The target is an Hpt domain protein from Symmachiella.

Target sequence: MNSTQTSGPIFSDFADDPDFEDLLEMFAETVGERRVLLQQQFRAGNVDDMRVTAHQLKGAGGGYGFDGLSSVAAELEQACKENDIDRVGQSLDTVLEYMGRIQA

Starting binder, a nanobody numbered sequentially along its chain: EVQLQASGGGLVQPGGSLRLSCAASGITSSPDGMSWYRQAPGKQREVVATINNFLPPYYQDSVEGRFTISRDMAKNTVYLQMNSLKPEDTAVYFCNALVVRGTAVLYWGQGTQVTVSS

Here is the predicted structure of the unmutated complex.
């Protein structure tokens, strides 16, 4: 028996707090929009724009209880600062996968 | 102690405008975000607009293009410019402030009534 780890939905540290319910729903929608934006920026070769978007996601992850998002966004931000295109592509894939799993 | 004061509500005719404001006081650092919510009679509270340090402003679909959220960072104050008001916008409007210091805390203000009536 072998089981590839199944990636399930990712919930905020604050998911059980009713006061955060509406904010977390808004955040999940925003994450979806930012995911598309990052893909567009990458296709266009706009690495500095990607750096800015990654920086925003790094901050937002901490604020909305998604420390994992902050971690993967920090890696993408650093790759963009170094203009290391291979590393940008690899870290982008990780960020997009994480963001696709975020649920309110 | 953190306190939020909302003001600017009132009675207005359809198509009219109102500007709401809400100031946060008693905080040791600026809020990381501020939001407007509304609650109509018999309905659940809903997010209208959010502005924060991380992401672009958010607007509920029903108000996008008509409402504009803004903030004065020096005064820890959020505003909601409400144009082209409709009877459906009638509700009590609330503000809150998000403060992130190790963990996230929401502080709520008292609401202000907005009534849009012919």
């Amino acid at each position: 028996m072998n089981s590839t780890q199944t990636s399930g939905p990712i919930f905020s540290d604050f998911a059980d707090d009713p006061d955060f319910e509406d904010l977390l729903e808004m955040f999940a929608e925003t994450v979806g929009e930012r995911r598309v934006l990052l893909q567009q920026q990458f296709r266009a070769g706009n690495v500095d724009d990607m750096r800015v978007t990654a920086h925003q996601l790094k901050g937002a992850g901490g604020g909305y209880g998604f420390d994992g998002l902050s971690s993967v966004a920090a890696e993408l931000e650093q790759a963009c600062k170094e203009n290391d295109i291979d590393r940008v592509g690899q870290s982008l894939d990780t960020v997009l996968e994480y963001m696709g799993r975020i649920q309110a | 102690e953190v306190q939020l004061q909302a003001s600017g509500g009132g009675l207005v005719q359809p198509g009219g405008s109102l500007r709401l404001s809400c100031a946060a006081s008693g905080i040791t650092s600026s809020p990381d975000g501020m939001s407007w919510y509304r609650q109509a009679p018999g309905k659940q509270r809903e997010v209208v607009a959010t502005i924060n340090n991380f992401l672009p402003p958010y607007y509920q679909d029903s108000v996008e293009g008509r409402f504009t959220i803004s903030r004065d960072m020096a005064k820890n104050t959020v505003y909601l410019q409400m144009n082209s008001l409709k009877p459906e916008d009638t509700a009590v409007y609330f503000c809150n402030a998000l403060v992130v210091r190790g963990t996230a805390v929401l502080y709520w203000g008292q609401g202000t009534q907005v009534t849009v009536s012919s």

Every structure and every change in binding described here is a computational model's forecast, not something seen in an experiment.

Q: The first variant is F54D + L98Y. Position 54 lies in CDR2 and position 98 in CDR3, two of the nanobody's variable loops. Does it rank higher or lower than the start?

A: It ranks lower, so the start stays the running best. In the start, the binder's Phe54 lies against the target's Gly59, Ala60, Gly63 and Tyr64, while the binder's Leu98 rests on the target's Phe20. With both swaps in place, the model cannot settle on a trustworthy arrangement, so no new contacts can be read. A likely reason is that a charged Asp is a poor stand-in for an aromatic ring on this largely apolar patch, though L98Y may share the blame.

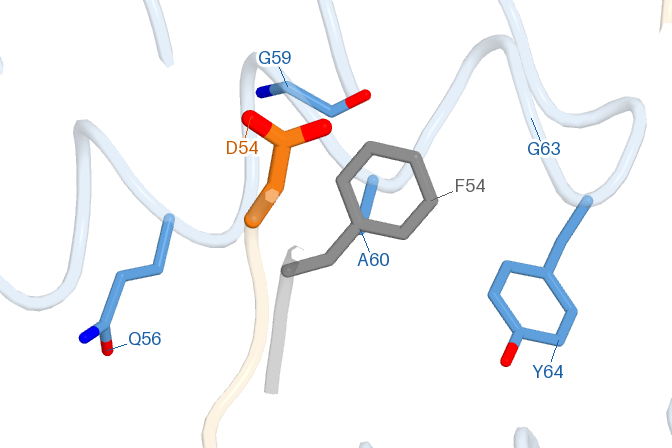
Close-up of F54D, with the old side chain in gray, the new one in orange and target residues including Gly59, Ala60, Gly63 and Tyr64 in blue. Here and below, any dashes link polar atoms that lie close in one sampled model; the text follows the consensus of the predictions, so the two can differ.

Q: F54L changes the same CDR2 position, this time alone and to an apolar residue. How does this variant compare with the running best?

A: It is expected to be a weaker binder, and the start is kept. Phe54 covers the target's Gly59, Ala60, Gly63 and Tyr64; for Leu54 the model offers no dependable placement. Because this swap stands alone, the loss belongs to it. Leu is apolar too, so greasiness by itself does not seem to be enough here. What Leu lacks is the flat aromatic ring, and that is probably what the patch misses.

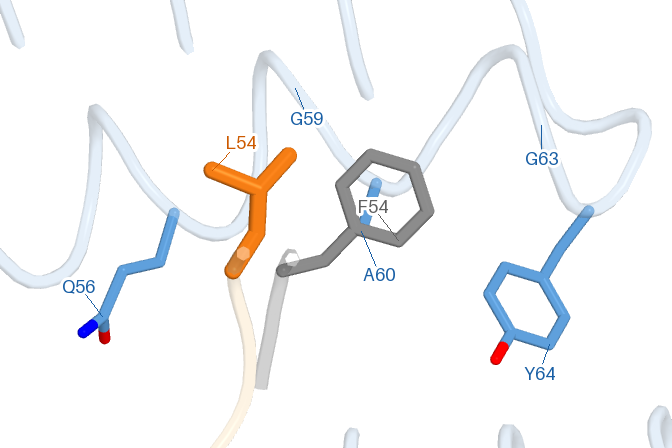
Close-up of F54L beside the target's Gly59, Ala60, Gly63 and Tyr64.

Q: L55M + P56L alters two neighbouring CDR2 residues, each to another apolar side chain. Where does it rank?

A: Lower than the running best, which remains the start. The binder's Leu55 sits among the target's Phe27, Thr30, Arg34 and Ala60, and the binder's Pro56 touches Arg34 as well. The variant's pose is too uncertain to show what replaces these contacts. Both new residues are still apolar, so polarity does not account for the result. The contacts leave it unexplained, and the pair cannot be separated.

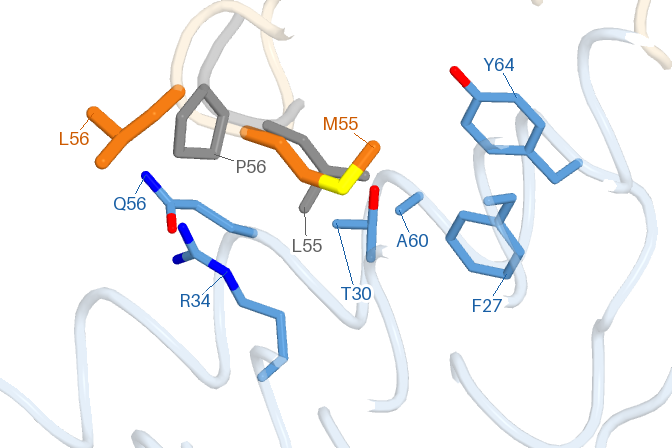
Close-up of L55M + P56L with the target's Phe27, Thr30, Arg34 and Ala60.

Q: N52M exchanges a polar CDR2 side chain for a longer, apolar one. What happens to the ranking?

A: Almost nothing: the variant ranks level with the running best, and the start is carried on. The binder's Asn52 makes a hydrogen bond to the target's Tyr64, whereas Met52 simply rests against that same tyrosine. Elsewhere, the binder's Tyr58 gains a hydrogen bond to the target's Glu29, while Phe54 loses its touch on Ala60. Apolar contact with the tyrosine may roughly make up for the lost hydrogen bond.

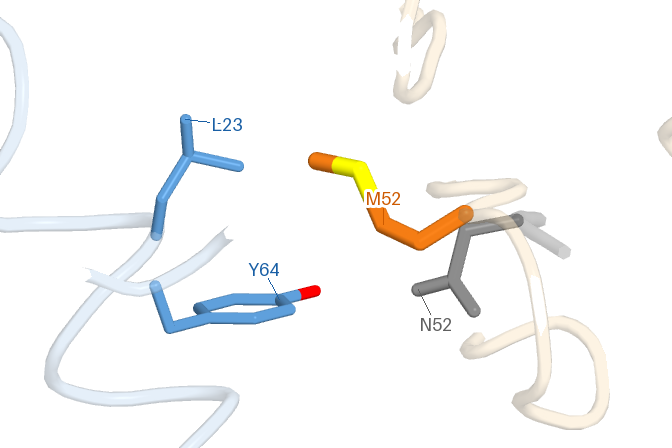
Close-up of N52M with the target's Leu23 and Tyr64.

Q: L98K places a positive charge in CDR3, with no other change. Is the variant expected to bind more strongly or more weakly?

A: More weakly, so the start is still the running best. The binder's Leu98 lies on the target's Phe20, an apolar side chain meeting an aromatic one. Once Lys98 is in place, the predicted complex is no longer reliable enough to give a new set of contacts. The likely trouble is that a charged side chain gives up water here and gets only an apolar neighbour in return. With just one swap made, the drop can be assigned to it.

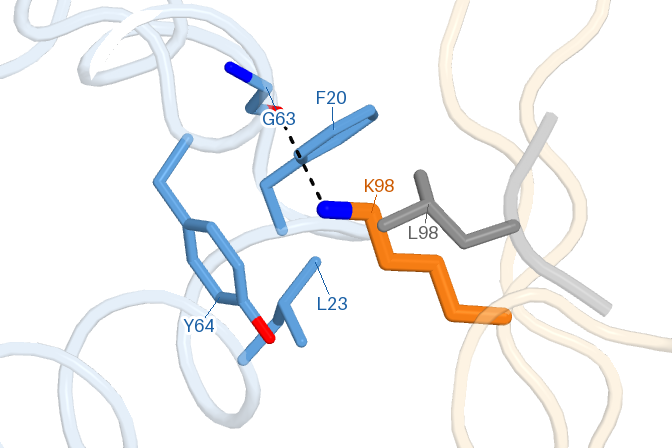
Close-up of L98K near the target's Phe20, Leu23, Gly63 and Tyr64.

Q: P56Y + L106F brings in two aromatic residues, one in CDR2 and one in CDR3. Does the added ring surface change the rank?

A: It does, downward; the start is retained. Before the swaps, the binder's Pro56 touches the target's Arg34, and the binder's Leu106 nestles against Asp19, Phe20 and Leu23. Afterwards, neither aromatic residue has a position the model stands behind. Both are bulkier than what they replace, so crowding is a reasonable suspicion, but nothing here shows which of the two does the harm.

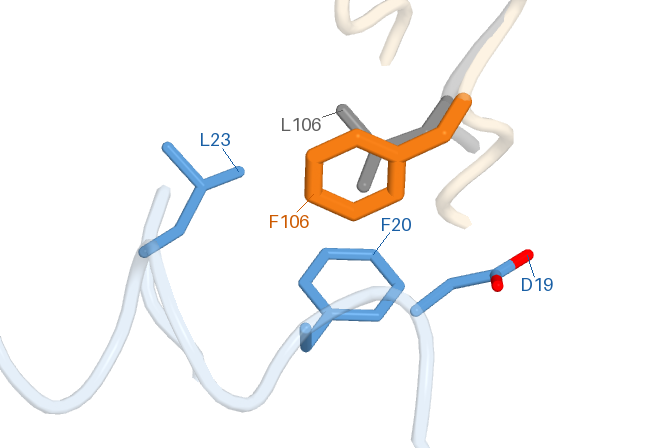
Close-up of L106F, laid onto the earlier design's pose, with the target's Asp19, Phe20 and Leu23.

Q: P56L + T103R pairs an apolar CDR2 swap with a positively charged one in CDR3. How does the variant fare?

A: It ranks lower, and the start remains in place. The binder's Pro56 rests on the target's Arg34, while the binder's Thr103 only grazes Phe14. No convincing pose emerges for the variant, so the fate of those contacts is unknown. P56L has now appeared in two weaker variants, each time with a companion, so it is under suspicion without being isolated. The contacts themselves do not explain the loss.

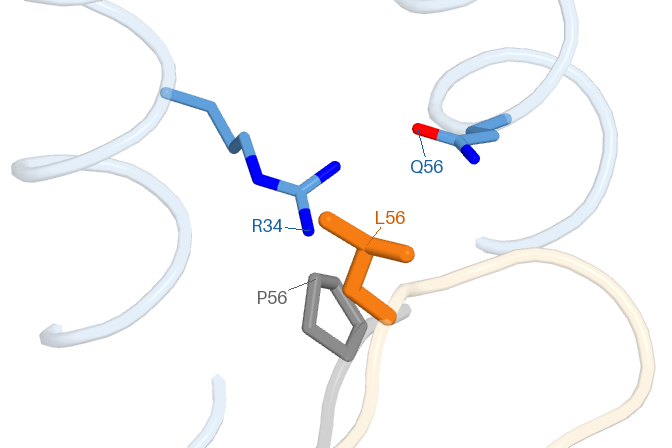
Close-up of P56L with the target's Arg34 and Gln56.

Q: P56D puts a negative charge at that CDR2 position, on its own. Is this variant stronger or weaker in the model's view?

A: Weaker, and the start carries on as the running best. This is a useful surprise. The binder's Pro56 touches the target's Arg34, so an acidic residue might seem an obvious partner for that positive charge. Yet the model finds no arrangement it can trust, and no salt bridge can be claimed. The contacts do not say why; opposite charges nearby are simply no guarantee of a gain.

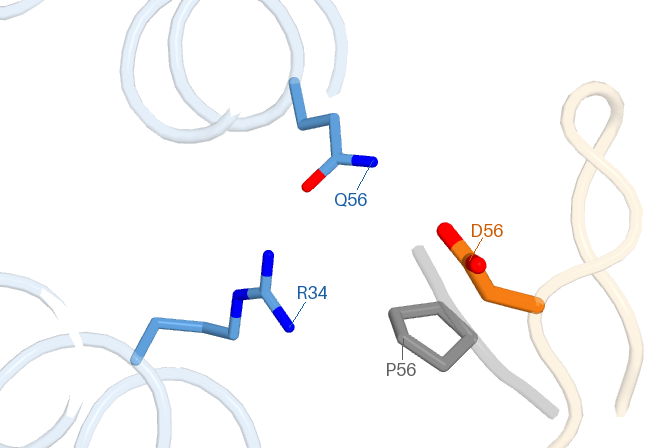
Close-up of P56D, laid onto the earlier design's pose, with the target's Arg34 and Gln56.

Q: L55K + P56R makes two adjacent CDR2 residues positively charged. Where does it land against the running best?

A: Below it, so the start is kept again. The binder's Leu55 fits among the target's Phe27, Thr30, Arg34 and Ala60, with Pro56 also on Arg34. The new side chains have no well-defined placement. Here the chemistry offers a plausible reason: two positive charges are brought towards a target arginine, and like charges repel. The two swaps arrive together, so their shares of the loss are unknown.

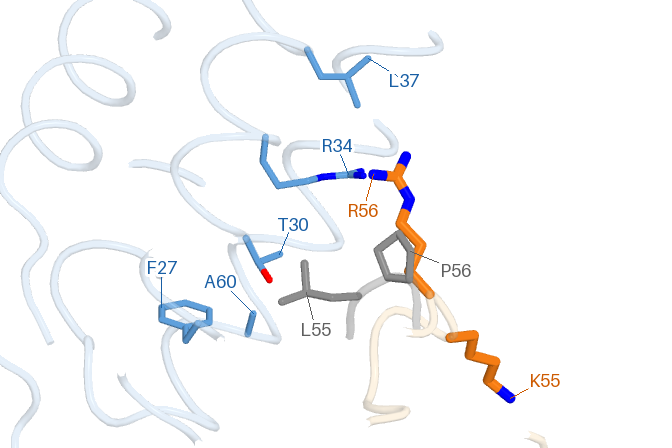
Close-up of L55K + P56R, laid onto the earlier design's pose, with the target's Phe27, Thr30, Arg34 and Ala60.

Q: L55F + A104P enlarges an apolar CDR2 residue and replaces a small CDR3 residue with proline. What is the outcome?

A: A lower rank, with the start unchanged as the running best. The binder's Leu55 contacts the target's Phe27, Thr30, Arg34 and Ala60, and the binder's Ala104 sits against Phe14 and Phe20. For the variant, the predicted pose is too unsure to be read. Phe is larger than Leu and may be too big for the space, but proline's rigidity at 104 could matter just as much.

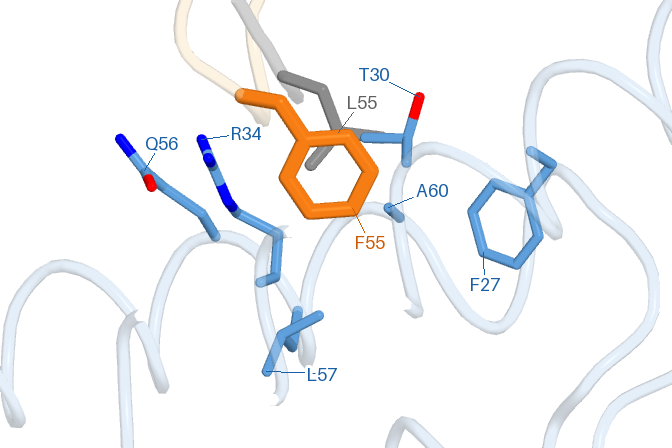
Close-up of L55F with the target's Phe27, Thr30, Arg34 and Ala60.

Q: S35V + V105T trades a polar residue for an apolar one in CDR1, and does the reverse in CDR3. Does the rank move?

A: It falls, and the start stays. Neither original residue does much at the interface: the binder's Ser35 brushes the target's Leu23, and Val105 brushes Phe20. The variant has no pose firm enough to show a replacement for either. Such slight contacts do not explain the drop, and the two swaps cannot be told apart.

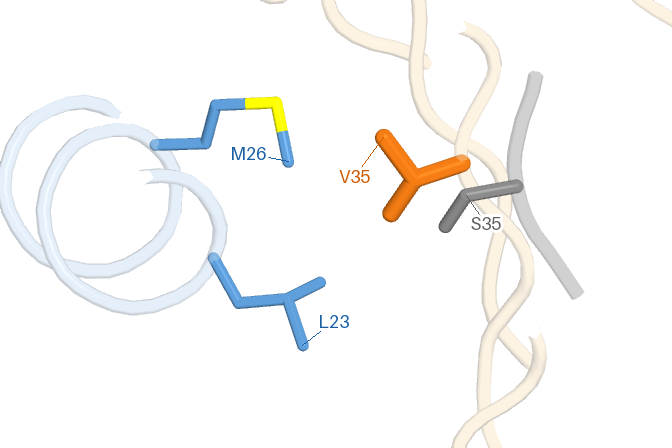
Close-up of S35V with the target's Leu23 and Met26.

Q: N52V + A104Q makes CDR2 less polar at one position and CDR3 larger and more polar at another. Higher or lower?

A: Lower; the start is still the one to beat. The binder's Asn52 hydrogen-bonds to the target's Tyr64, and Ala104 lies against Phe14 and Phe20. Neither new residue is placed with confidence. Val cannot replace a side-chain hydrogen bond, and Gln brings polarity to an aromatic pair, so either could be at fault. N52M also gave up the hydrogen bond and held level, which makes that loss alone a weak explanation.

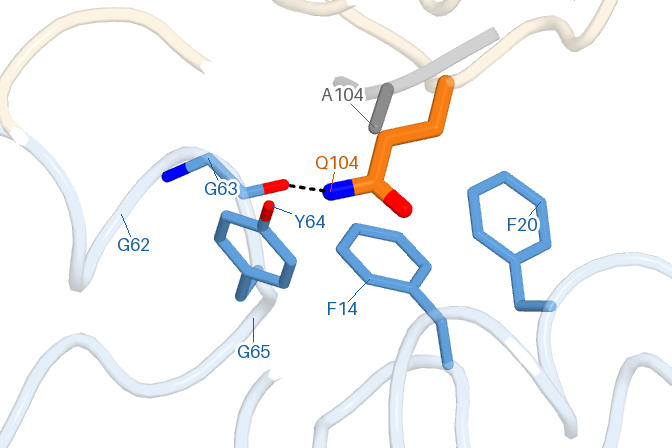
Close-up of A104Q with the target's Phe14, Phe20, Gly63 and Tyr64.

Q: N52D + F54Y changes two CDR2 residues, one gaining a negative charge and the other a hydroxyl group. How does this variant rank?

A: Higher, and it becomes the running best. The binder's Asp52 keeps the hydrogen bond to the target's Tyr64 and also rests against that residue. Tyr54 covers the same Gly59, Ala60, Gly63 and Tyr64 as Phe54 did. Nearby, Leu55 and Pro56 both reach the target's Gln56, though Leu55 lets go of Thr30. Keeping an aromatic ring at 54 probably helps preserve the patch, but the gain belongs to the pair, not to either swap.

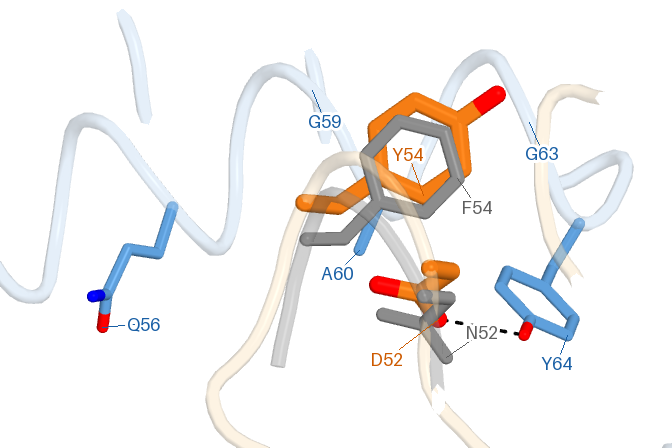
Close-up of N52D + F54Y with the target's Gln56, Gly59, Ala60, Gly63 and Tyr64.

Q: L55T, made on that new running best, shortens a CDR2 side chain and makes it more polar. What does the model predict?

A: A much weaker binder, so N52D + F54Y is kept as it is. In the running best, the binder's Leu55 touches the target's Phe27, Gln56 and Ala60. With Thr55, the model loses its grip on the complex altogether. Thr is smaller and less apolar than Leu, so it probably fills this spot poorly. The swap is made alone, which pins the large drop on position 55.

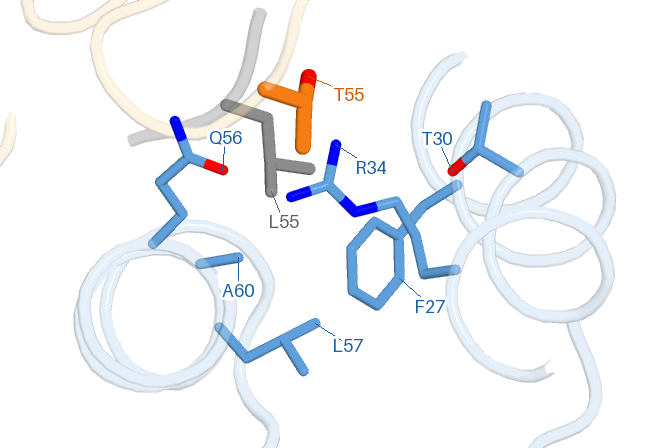
Close-up of L55T with the target's Phe27, Gln56 and Ala60.

Q: S35T + Y59F adds a methyl group in CDR1 and removes a hydroxyl in CDR2. Does the variant pass the running best?

A: Yes, it ranks higher, and both swaps are carried forward. The binder's Thr35 now sits against the target's Leu23, which Ser35 only brushed. Phe59 has no lasting contact with the target, where Tyr59 had a faint one with Met26. Thr's extra methyl may give Leu23 a little more apolar surface. S35V offered similar bulk and lost alongside V105T, so the hydroxyl that Thr keeps may matter too, but no variant isolates it.

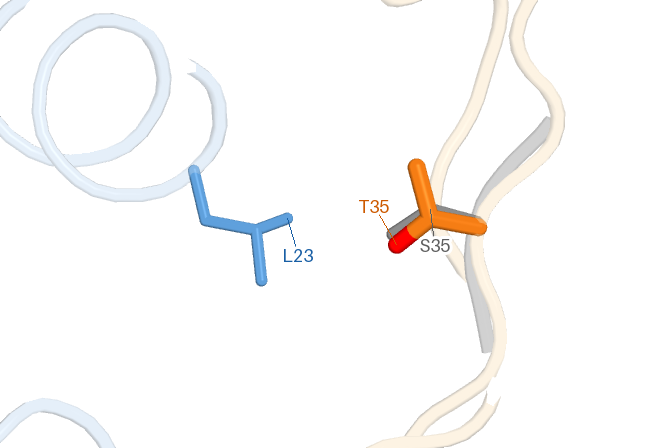
Close-up of S35T with the target's Leu23.

Q: D32F replaces a charged CDR1 residue with an aromatic one. Is it expected to strengthen or weaken binding?

A: To strengthen it: the variant ranks higher and becomes the running best. The binder's Asp32 has no steady contact with the target, whereas Phe32 lies on Ala60, Gly63 and Tyr64. The binder's Tyr54 gives up Gly63 and Tyr64 at the same time, while Asp52 rests against Tyr64. An aromatic, uncharged side chain suits this patch better, it seems, and since the swap is single, the gain is its own.

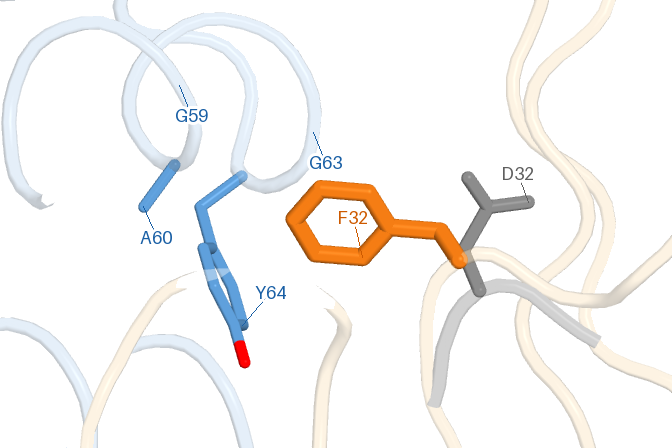
Close-up of D32F with the target's Gly59, Ala60, Gly63 and Tyr64.

Q: Y58D + L106M alters one CDR2 residue and one CDR3 residue in the running best. Where does it rank?

A: Lower, so the D32F design stays. Here the pose is readable. The binder's Asp58 still touches the target's Met26, but its hydrogen bond goes to Thr30 instead of Glu29; Met106 keeps Asp19 and Phe20 but loses Leu23. Other binder residues shift too: Val47 gains Met26 and Thr50 gains Leu23, while Thr35 loses Leu23, Tyr37 loses Asp22, and Arg45 loses its salt bridge with Asp22. An acidic residue near Glu29 is probably unwelcome, but the swaps are not separated.

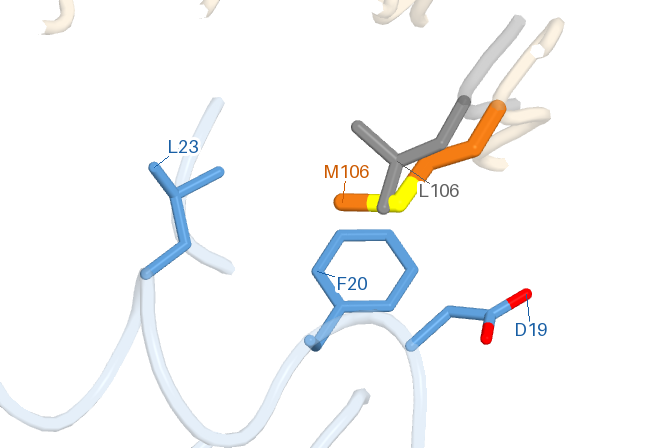
Close-up of L106M with the target's Asp19, Phe20 and Leu23.

Q: Y54P puts proline at the CDR2 position that now holds tyrosine. What becomes of the ranking?

A: It drops a long way, and the running best is untouched. The binder's Tyr54 rests on the target's Gln56, Gly59 and Ala60; Pro54 leaves the model without a believable complex. Proline has no aromatic ring, which fits the earlier loss with F54L. As a lone swap, it shows how strongly the predictions depend on this position.

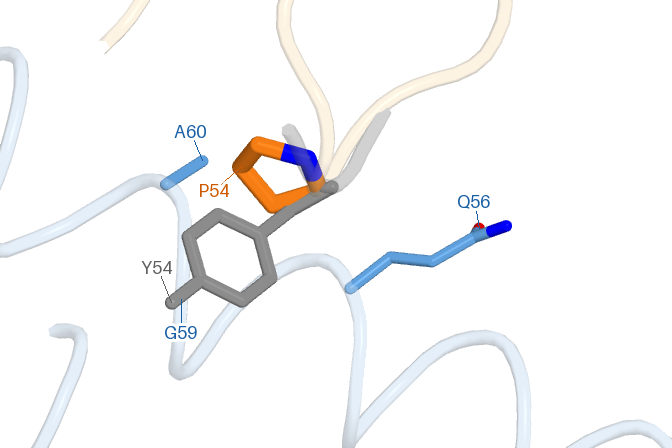
Close-up of Y54P with the target's Gln56, Gly59 and Ala60.

The overall best is therefore the start carrying D32F + S35T + N52D + F54Y + Y59F. It ranks far higher than the start, and its interface is modelled with confidence.

Final design: EVQLQASGGGLVQPGGSLRLSCAASGITSSPFGMTWYRQAPGKQREVVATIDNYLPPYFQDSVEGRFTISRDMAKNTVYLQMNSLKPEDTAVYFCNALVVRGTAVLYWGQGTQVTVSS

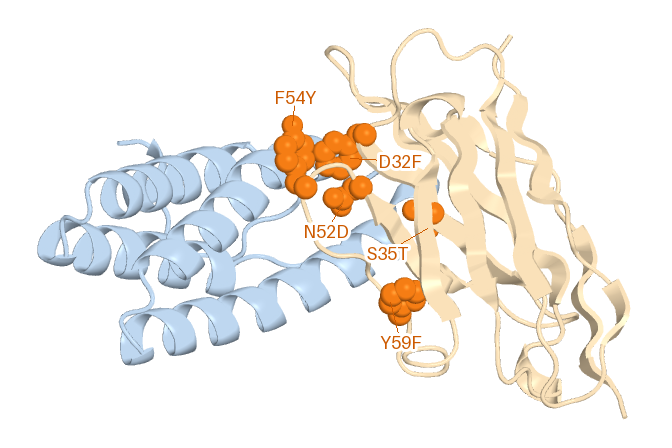
The whole final complex, with the target in pale blue, the binder in pale orange and the side chains that differ from the start as orange spheres.

What, then, do the predictions favor in a binder for this target? Aromatic side chains at binder positions 32 and 54, to cover the patch around the target's Gln56, Gly59, Ala60, Gly63 and Tyr64. At 54, Leu and Pro each fail alone; at 32, Phe replaces an idle Asp with profit. Leu is the best residue tried at 55, where Thr alone is very costly and Met, Lys and Phe all lose in company. Pro is the safest choice at 56, since even Asp, facing the target's Arg34, ranks lower.

Position 52 is more forgiving: Asn and Met rank level, and Asp works beside Tyr54. In CDR3, an apolar residue suits 98, next to the target's Phe20, and Lys there is a poor choice. Keeping Ala104 and Leu106 is also favored, though their replacements were only tested in pairs. Thr35 and Phe59 come as a pair, so neither can claim the gain.

Around the edge, the final model shows polar links worth preserving: the binder's Arg45 with the target's Asp22, Tyr58 with Glu29, and Trp108 with Asp19. The binder's Asp61 lies close to Glu29, a pairing of like charges that looks unhelpful but remains untested. The broad advice is to keep the centre apolar and aromatic, avoid placing charge there, and not to assume that an opposite charge nearby will pay off.